Scientist: The target is a thioredoxin family protein from the Terrabacteria group.

Target sequence: MTLSNAASLSQERRERAFQEAVSFNTFVEQAQVNQQTLVSNFEAYAPNDQQLDFLNDRQEPVDVLVLAHDWCGDVVANLPLFGRIAERTDKLRLHILNRDPDNGDIADLYKHADGRNHIPTYIFFDGSGQELGVFIERPAEISALLGGWVDAFWTEHPELEGRGKPISALEETPRRELLHFLKQRRAEVIGQEQDAILREIQSIVSR

Starting minibinder: QKFTREKFEKMLKMFDEYDEENGHNDRFDEMMERLINLEYSGDFTPEKVRKVLRLYAKVFAKDGNPEEVQFIKKFMKMVD

This is the structural model for those sequences.
């Protein structure tokens, strides 16, 4: 649990971060990897009008500062939804900042339960600059699916070596096939991921 | 010279040996994940690999991790 005052970004640091941050379109334009997948996921996300009512009913917009990198699978999977929301309503404004090398100080204020920072980290602010909450990495139900997908991969490929090893320790073939498998399976549940993230956002901004 | 797949696989092996000898380091693991994703995308070149390694040398230097900085220098020699 993070204490609100201890976790809060100072006004000065927040203002500098917003000045340095980029839009979703610029993040995609600058992407060195995964650019096509960022575009495809943006095009696939389609929240309906009722799902956005909780944002549109607000008097003031929410500002979301996100620490992100284009190489991160979770960023590639869920940042495009935030891009879509920011396109659809003026009540959510998206500010994208790379964590490394200069913004680890921000990331270290918002550590996960495991004691470490992760990306993406979405930090929500109201119109006065007060922190509303954070959403880190991915929804818990997507994390549960990932575990099952890894198990399914190895069950379906008994001829491949490496079960139980981190991906950096895998030989070329199982490494590439596992990455491909996980990427495909996550794309198949984009609607489920959309709805889980919208529930997270609503929980944060409706407090 | 072109950064070959053979050099990349050697780099991964060196990472595994470092991790076994020195224990798990999350930021070092992220660097390796970034390199793996770069290779998977088909977009890995010596220039892009050097960029990642230089970035993480800065990260480790800021974090006060000189042993990891020294290890990255070994990777830099493999790219050069």
């Amino acid at each position: 649990m993070t204490l609100s005052n201890a976790a809060s970004l100072s006004q000065e640091r927040r203002e500098r971060a917003f000045q340095e941050a980029v839009s979703f379109n610029t993040f995609v334009e600058q992407a060195q990897v995964n650019q096509q997948t960022l575009v495809s996921n943006f095009e696939a996300y389609a929240p309906n009008d009722q799902q956005l009512d909780f944002l549109n009913d607000r008097q003031e917009p929410v500002d979301v500062l996100v620490l992100a990198h284009d190489w991160c699978g979770d960023v590639v999977a869920n940042l495009p939804l935030f891009g879509r929301i920011a396109e659809r309503t003026d009540k959510l404004r998206l500010h994208i900042l790379n964590r490394d090398p200069d913004n680890g100080d921000i990331a270290d204020l918002y550590k996960h339960a495991d004691g470490r920072n992760h990306i993406p980290t979405y930090i929500f602010f109201d119109g006065s600059g007060q922190e509303l909450g954070v959403f880190i990495e991915r929804p818990a139900e997507i994390s549960a699916l990932l575990g099952g997908w890894v198990d399914a991969f190895w069950t379906e490929h008994p001829e491949l070596e490496g079960r139980g090893k981190p991906i950096s320790a895998l030989e070329e073939t199982p490494r590439r096939e596992l990455l491909h498998f996980l990427k495909q399976r996550r794309a198949e549940v984009i609607g489920q991921e959309q709805d889980a993230i919208l529930r997270e956002i609503q929980s944060i901004v409706s407090r | 010279q072109k950064f070959t797949r053979e050099k990349f696989e050697k780099m991964l092996k060196m990472f595994d040996e470092y991790d076994e000898e020195n224990g798990h380091n999350d930021r070092f693991d992220e660097m390796m994940e970034r390199l793996i994703n770069l290779e998977y995308s088909g977009d890995f070149t010596p220039e892009k690999v050097r960029k990642v390694l230089r970035l993480y040398a800065k990260v480790f230097a800021k974090d006060g991790n000189p042993e990891e900085v020294q290890f990255i220098k070994k990777f830099m020699k493999m790219v050069d």

Colleague: All the structures here are computed, so every effect on binding is a prediction rather than a measurement.

Scientist: What is your best estimate for the binder mutation Ile36Phe: does it strengthen, weaken or preserve binding?

Colleague: It weakens predicted binding greatly. Ile36, in helix 2, rests against the target's Ile167, Ser168 and Arg175. With phenylalanine, no reliable binding pose emerges, perhaps because the ring is too large for that space.

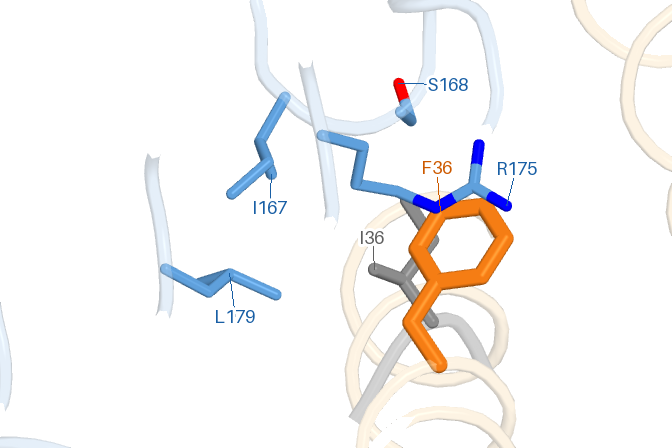
Ile36Phe near target Ile167, Ser168, Arg175 and Leu179, with the old side chain gray, the new orange and target residues blue. These views use one predicted model apiece and draw its polar contacts as dashes; the text follows the consensus of the predictions, so the two can differ.

Scientist: Where does Leu12Ser+Asp26Glu+Val59Trp land relative to the baseline, our best design so far?

Colleague: Far below it in predicted binding. Leu12 in helix 1 touches target Arg175, Asp26 in helix 2 pairs with target Arg116, and Val59 in helix 3 meets target Asp100 and Pro101. The variant has no dependable pose. Lost nonpolar contact or tryptophan's bulk could be responsible, but this round cannot separate the mutations.

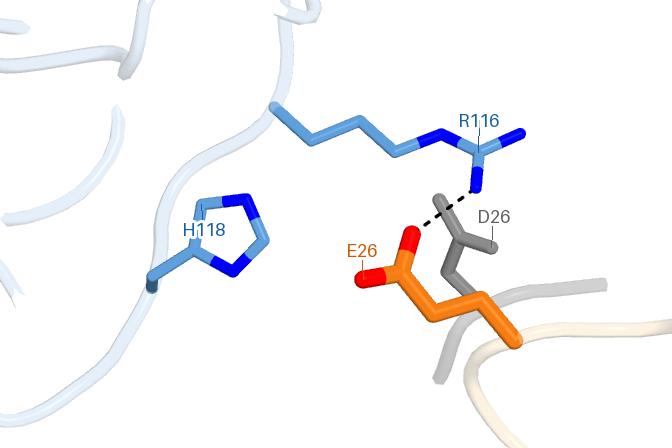
Asp26Glu near target Arg116 and His118.

Scientist: Would His24Ala leave the binder binding any differently?

Colleague: Essentially no differently, as modelled. Neither side chain at this loop position makes a lasting target contact, so there is probably little to lose.

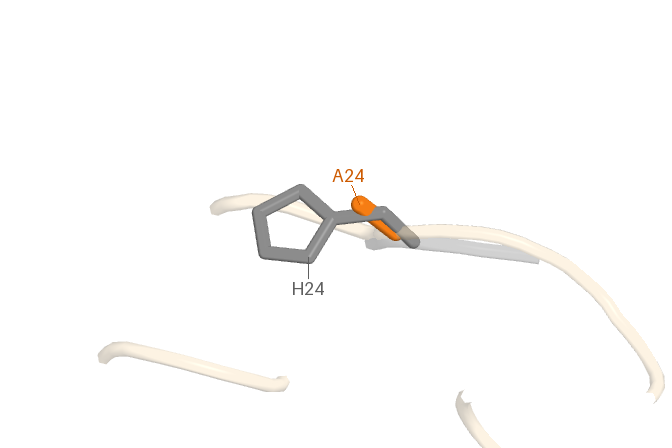
His24Ala, with no target residue close enough to draw.

Scientist: Is binding lower or higher after Leu55Arg?

Colleague: It is predicted to be much lower. Leu55 in helix 3 lies against target Asp100 and Pro101, and arginine leaves the pose uncertain. Despite the nearby aspartate, this spot seems to suit a compact nonpolar group better than a long, charged one.

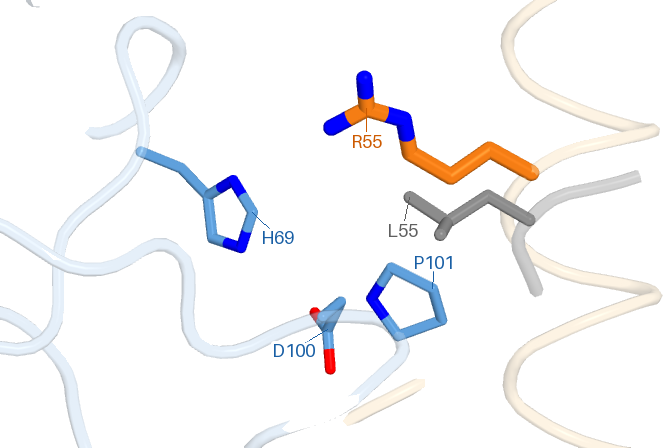
Leu55Arg near target His69, Asp100 and Pro101.

Scientist: Does Asp43Val improve the fit at the interface?

Colleague: No, predicted binding is about unchanged. This loop aspartate only grazes target Gln32, and valine makes no consistent contact. Binder Ser41 now meets target Val33, without evident benefit.

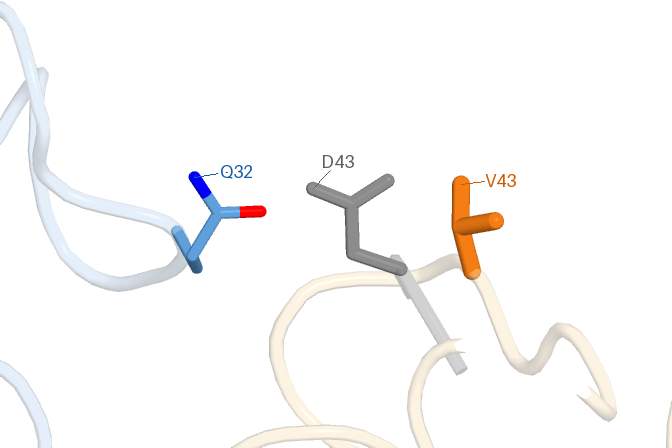
Asp43Val near target Gln32.

Scientist: Does the Asp16Asn variant bind less or more avidly than the baseline?

Colleague: More avidly, by prediction, so it becomes the baseline. Asn16 in helix 1 keeps the contact with target Ala169 and adds a hydrogen bond to the backbone of target Ser168. An amide can donate a hydrogen bond where a carboxylate cannot, which may explain the gain. Nearby, binder Met32 replaces Phe15 against Ser168, and binder Ile36 loses target Ile167.

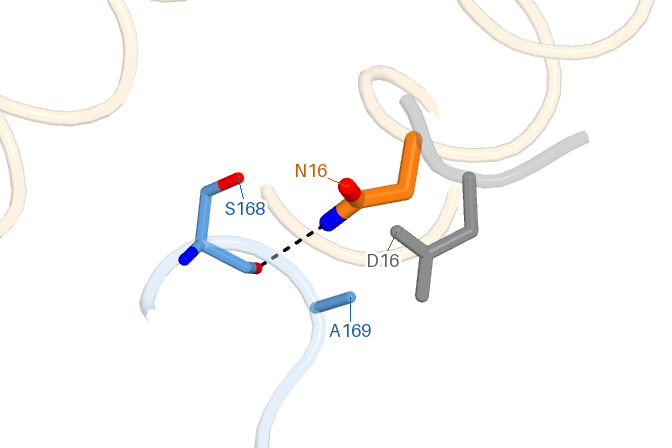
Asp16Asn near target Ser168 and Ala169.

Scientist: Would you estimate that Lys58Phe strengthens, weakens or preserves binding?

Colleague: It roughly preserves it, by this estimate. Lys58 in helix 3 just brushes target Pro101, whereas phenylalanine sits against it. However, binder Lys62 loses its salt bridge to target Asp102, among other shifts, so gains and losses may cancel.

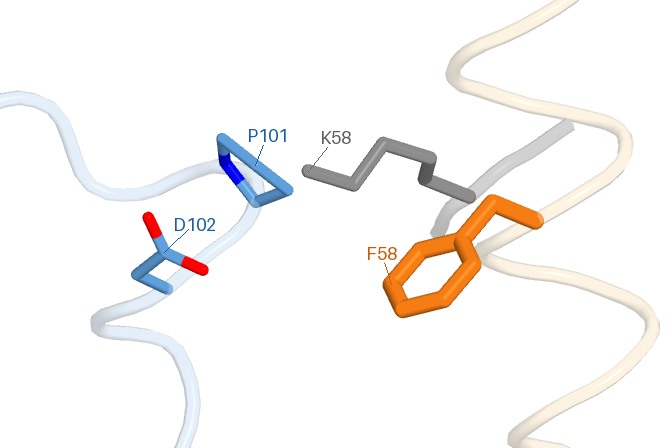
Lys58Phe near target Pro101 and Asp102.

Scientist: Where does Phe8Val land against the baseline?

Colleague: Below it in predicted binding. Phe8 in helix 1 has only a glancing contact with target Arg175, and valine has no stable one. That hardly explains the drop; the ring might instead support the binder's own fold.

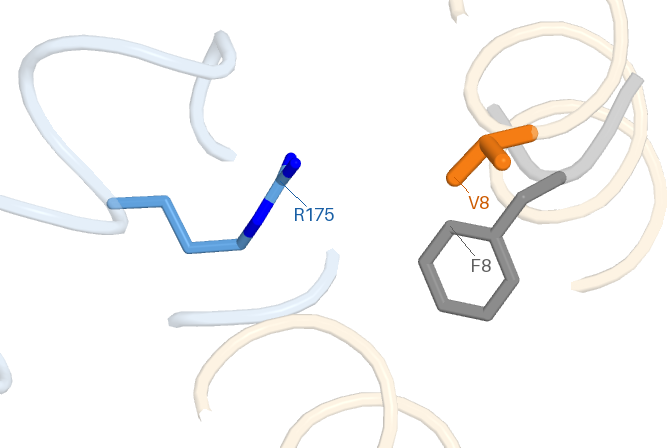
Phe8Val near target Arg175.

Scientist: Would Asp26Gln+Arg27His+Asp43Gln make any difference to binding?

Colleague: Essentially none is predicted. Helix 2 gives up its salt bridges from Asp26 to target Arg116 and from Arg27 to target Asp100. Gln26 still touches Arg116 and hydrogen-bonds to the backbone of target Asn117, while His27 and Gln43 only skim the target. Those bridges appear replaceable, at least in this combination.

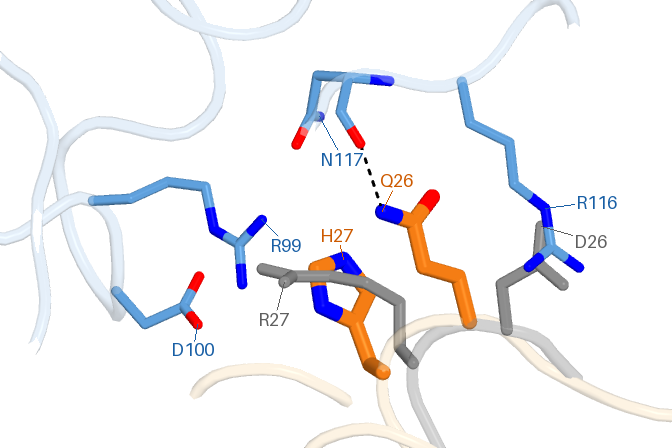
Asp26Gln and Arg27His near target Arg99, Asp100, Arg116 and Asn117.

Scientist: Is binding lower or higher with Glu9Met?

Colleague: Far lower, as computed. Glu9 in helix 1 forms a salt bridge with target Arg175, despite sitting near the like-charged target Glu172. Methionine still touches Glu172 but cannot form the bridge, and binder Asn16 loses its bond to the target backbone. The attraction probably outweighs the repulsion here.

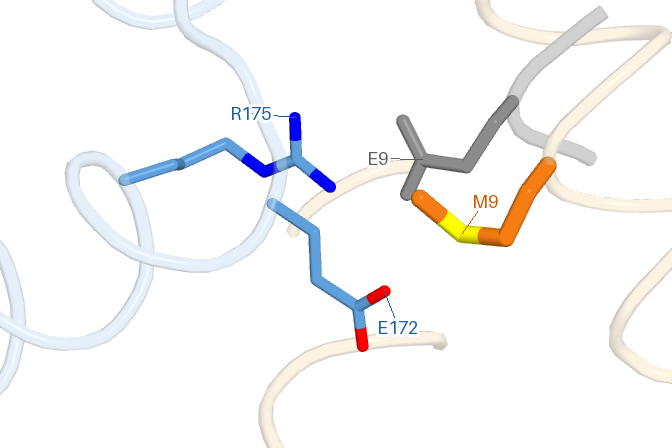
Glu9Met near target Glu172 and Arg175.

Scientist: Does Val59Ile improve complementarity?

Colleague: No, modelled binding stays about the same. Valine touches target Asp100 and Pro101, while isoleucine keeps only Asp100. Small contact gains elsewhere may compensate, and the extra carbon seems tolerated.

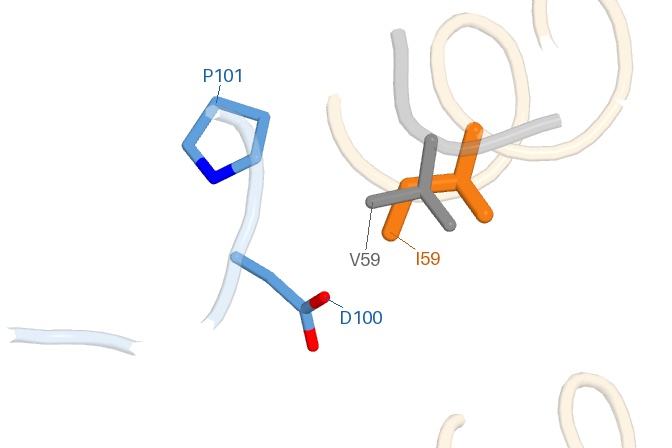
Val59Ile near target Asp100 and Pro101.

Scientist: Does Glu9Ile+Arg27Trp+Asn37Leu bind less or more avidly?

Colleague: Much less avidly, by prediction, with no trustworthy pose. It removes the side chains that bridge to target Arg175 and Asp100, along with Asn37's hydrogen bond from helix 2 to the backbone of target Trp71. The result fits the earlier cost of losing Glu9, but any of these mutations could contribute.

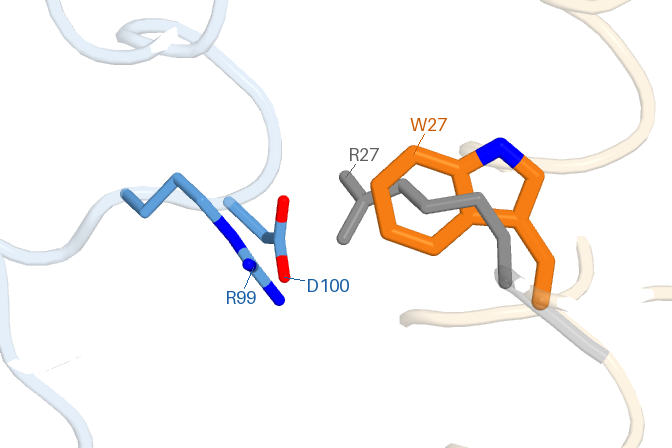
Arg27Trp near target Arg99 and Asp100.

Scientist: What is your estimate for Leu38Met: stronger, weaker or preserved binding?

Colleague: Preserved, by this estimate. Both side chains reach from helix 2 to target Val33, and their similar size and nonpolar character probably make them interchangeable.

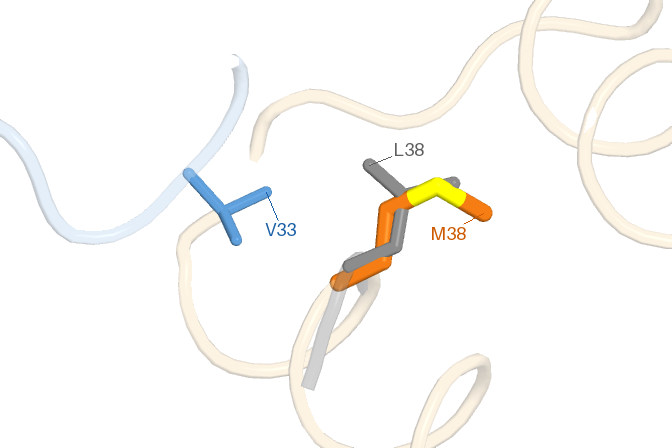
Leu38Met near target Val33.

Scientist: Where does Arg34Asn land relative to the baseline?

Colleague: Above it in predicted binding, and it is carried forward. Both residues lie against target Trp71 from helix 2, so that contact does not explain the gain. Elsewhere, binder Tyr40 picks up target Lys183 and binder Lys62 picks up target Pro101. The shorter, neutral side chain may let the binder settle better.

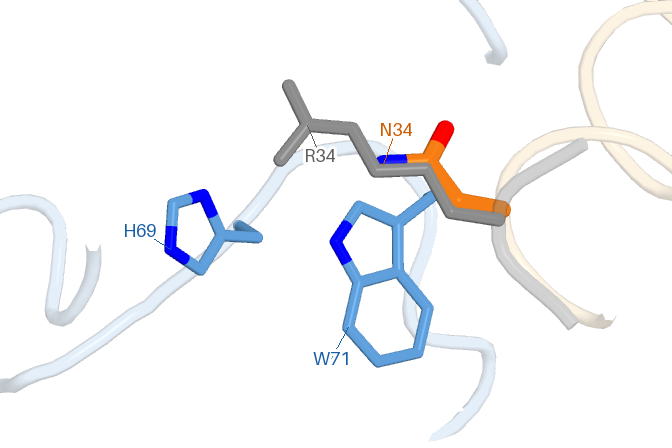
Arg34Asn near target His69 and Trp71.

Scientist: Would Leu55Ile bind any differently?

Colleague: Not appreciably, as modelled. Isoleucine keeps the contacts with target Asp100 and Pro101. Together with the arginine result, this suggests that modest size and nonpolar character matter more here than exact branching.

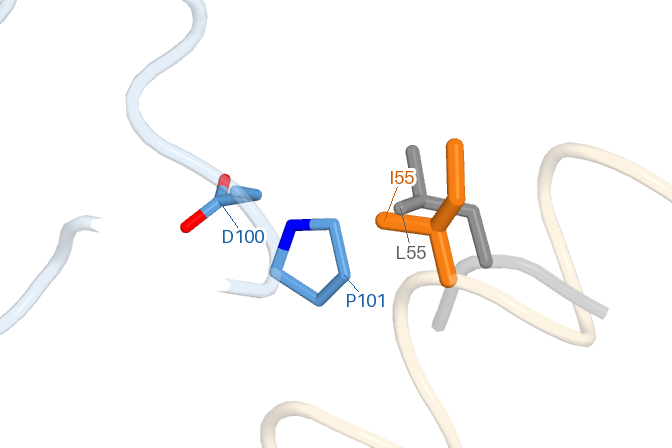
Leu55Ile near target Asp100 and Pro101.

Scientist: Is binding lower or higher after Asp63Arg?

Colleague: Higher, by prediction, making this the new baseline. Neither residue at this helix 3 position holds a target contact, so the effect looks indirect. Binder Arg27 now nestles against target Arg99 and Asp100, and binder Asn16 adds a hydrogen bond to target Ser168, while binder Asp26 loses its salt bridge. Reversing the charge might favor the target's acidic Asp100 and Asp102 from a distance.

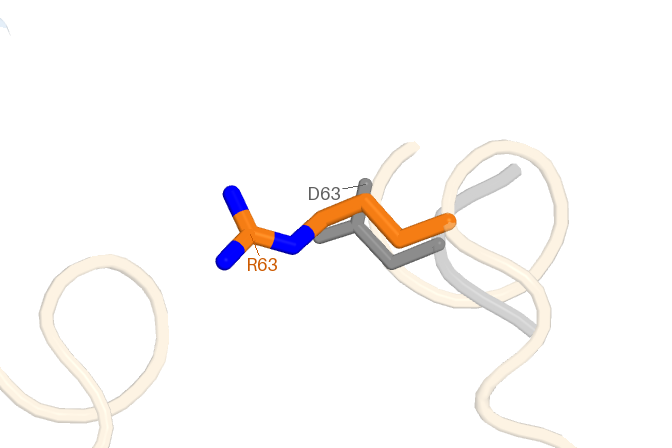
Asp63Arg, with no target residue near enough to draw.

Scientist: Does Thr4Ser+Glu30Asp+Glu39Asp improve the fit?

Colleague: Yes, predicted binding improves, and the mutations are kept. Loop position 4 has no persistent target contact either way. In helix 2, Asp30 retains the contact with target Trp71 and the salt bridge to target Arg99. Asp39 still bridges to target Arg175 and Arg176, losing a backbone hydrogen bond to the latter, but no longer sits close to target Glu172. Reduced repulsion could help, though no single mutation can be credited.

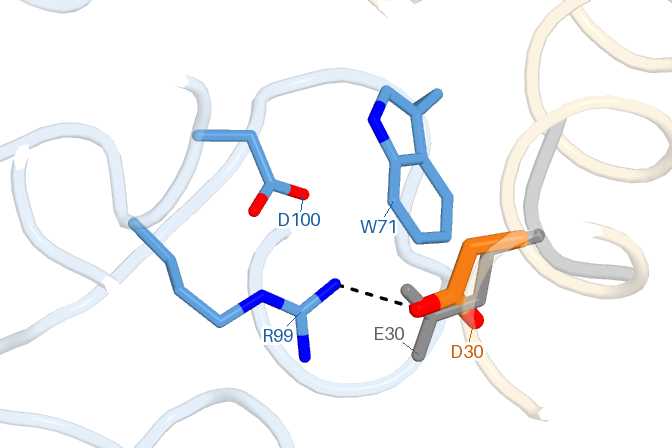
Glu30Asp near target Trp71, Arg99 and Asp100.

Scientist: Which design comes out best overall?

Colleague: The one carrying Thr4Ser+Asp16Asn+Glu30Asp+Arg34Asn+Glu39Asp+Asp63Arg. It is predicted to bind far better than the starting design, with a confidently modelled interface.

Final sequence: QKFSREKFEKMLKMFNEYDEENGHNDRFDDMMENLINLDYSGDFTPEKVRKVLRLYAKVFAKRGNPEEVQFIKKFMKMVD

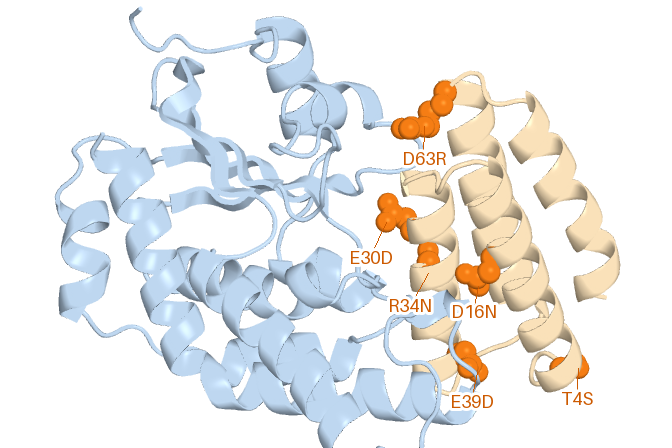
The final complex, with the target pale blue, the binder pale orange and side chains that differ from the start as orange spheres.

Scientist: So what does this target want from a binder?

Colleague: The predictions favor acids facing its arginines: binder Glu9 toward Arg175, Asp39 toward Arg175 and Arg176, and Asp30 toward Arg99. Glu9 has the clearest support. They also favor neutral amides at binder positions 16, beside target Ser168, and 34, beside target Trp71, plus arginine at 63, outside the direct interface.

Modest nonpolar side chains suit the close contacts: binder Ile36 against target Ser168 and Arg175, leucine or methionine at 38 against target Val33, and leucine or isoleucine at 55 with valine or isoleucine at 59 by the target's Asp100 and Pro101. Binder Leu12, Asn37 and Tyr40 also line the interface, though their individual worth is untested.

The predictions argue against an aromatic ring at binder position 36, arginine at 55, shrinking Phe8 to valine, and trading Glu9's charge for a nonpolar side chain.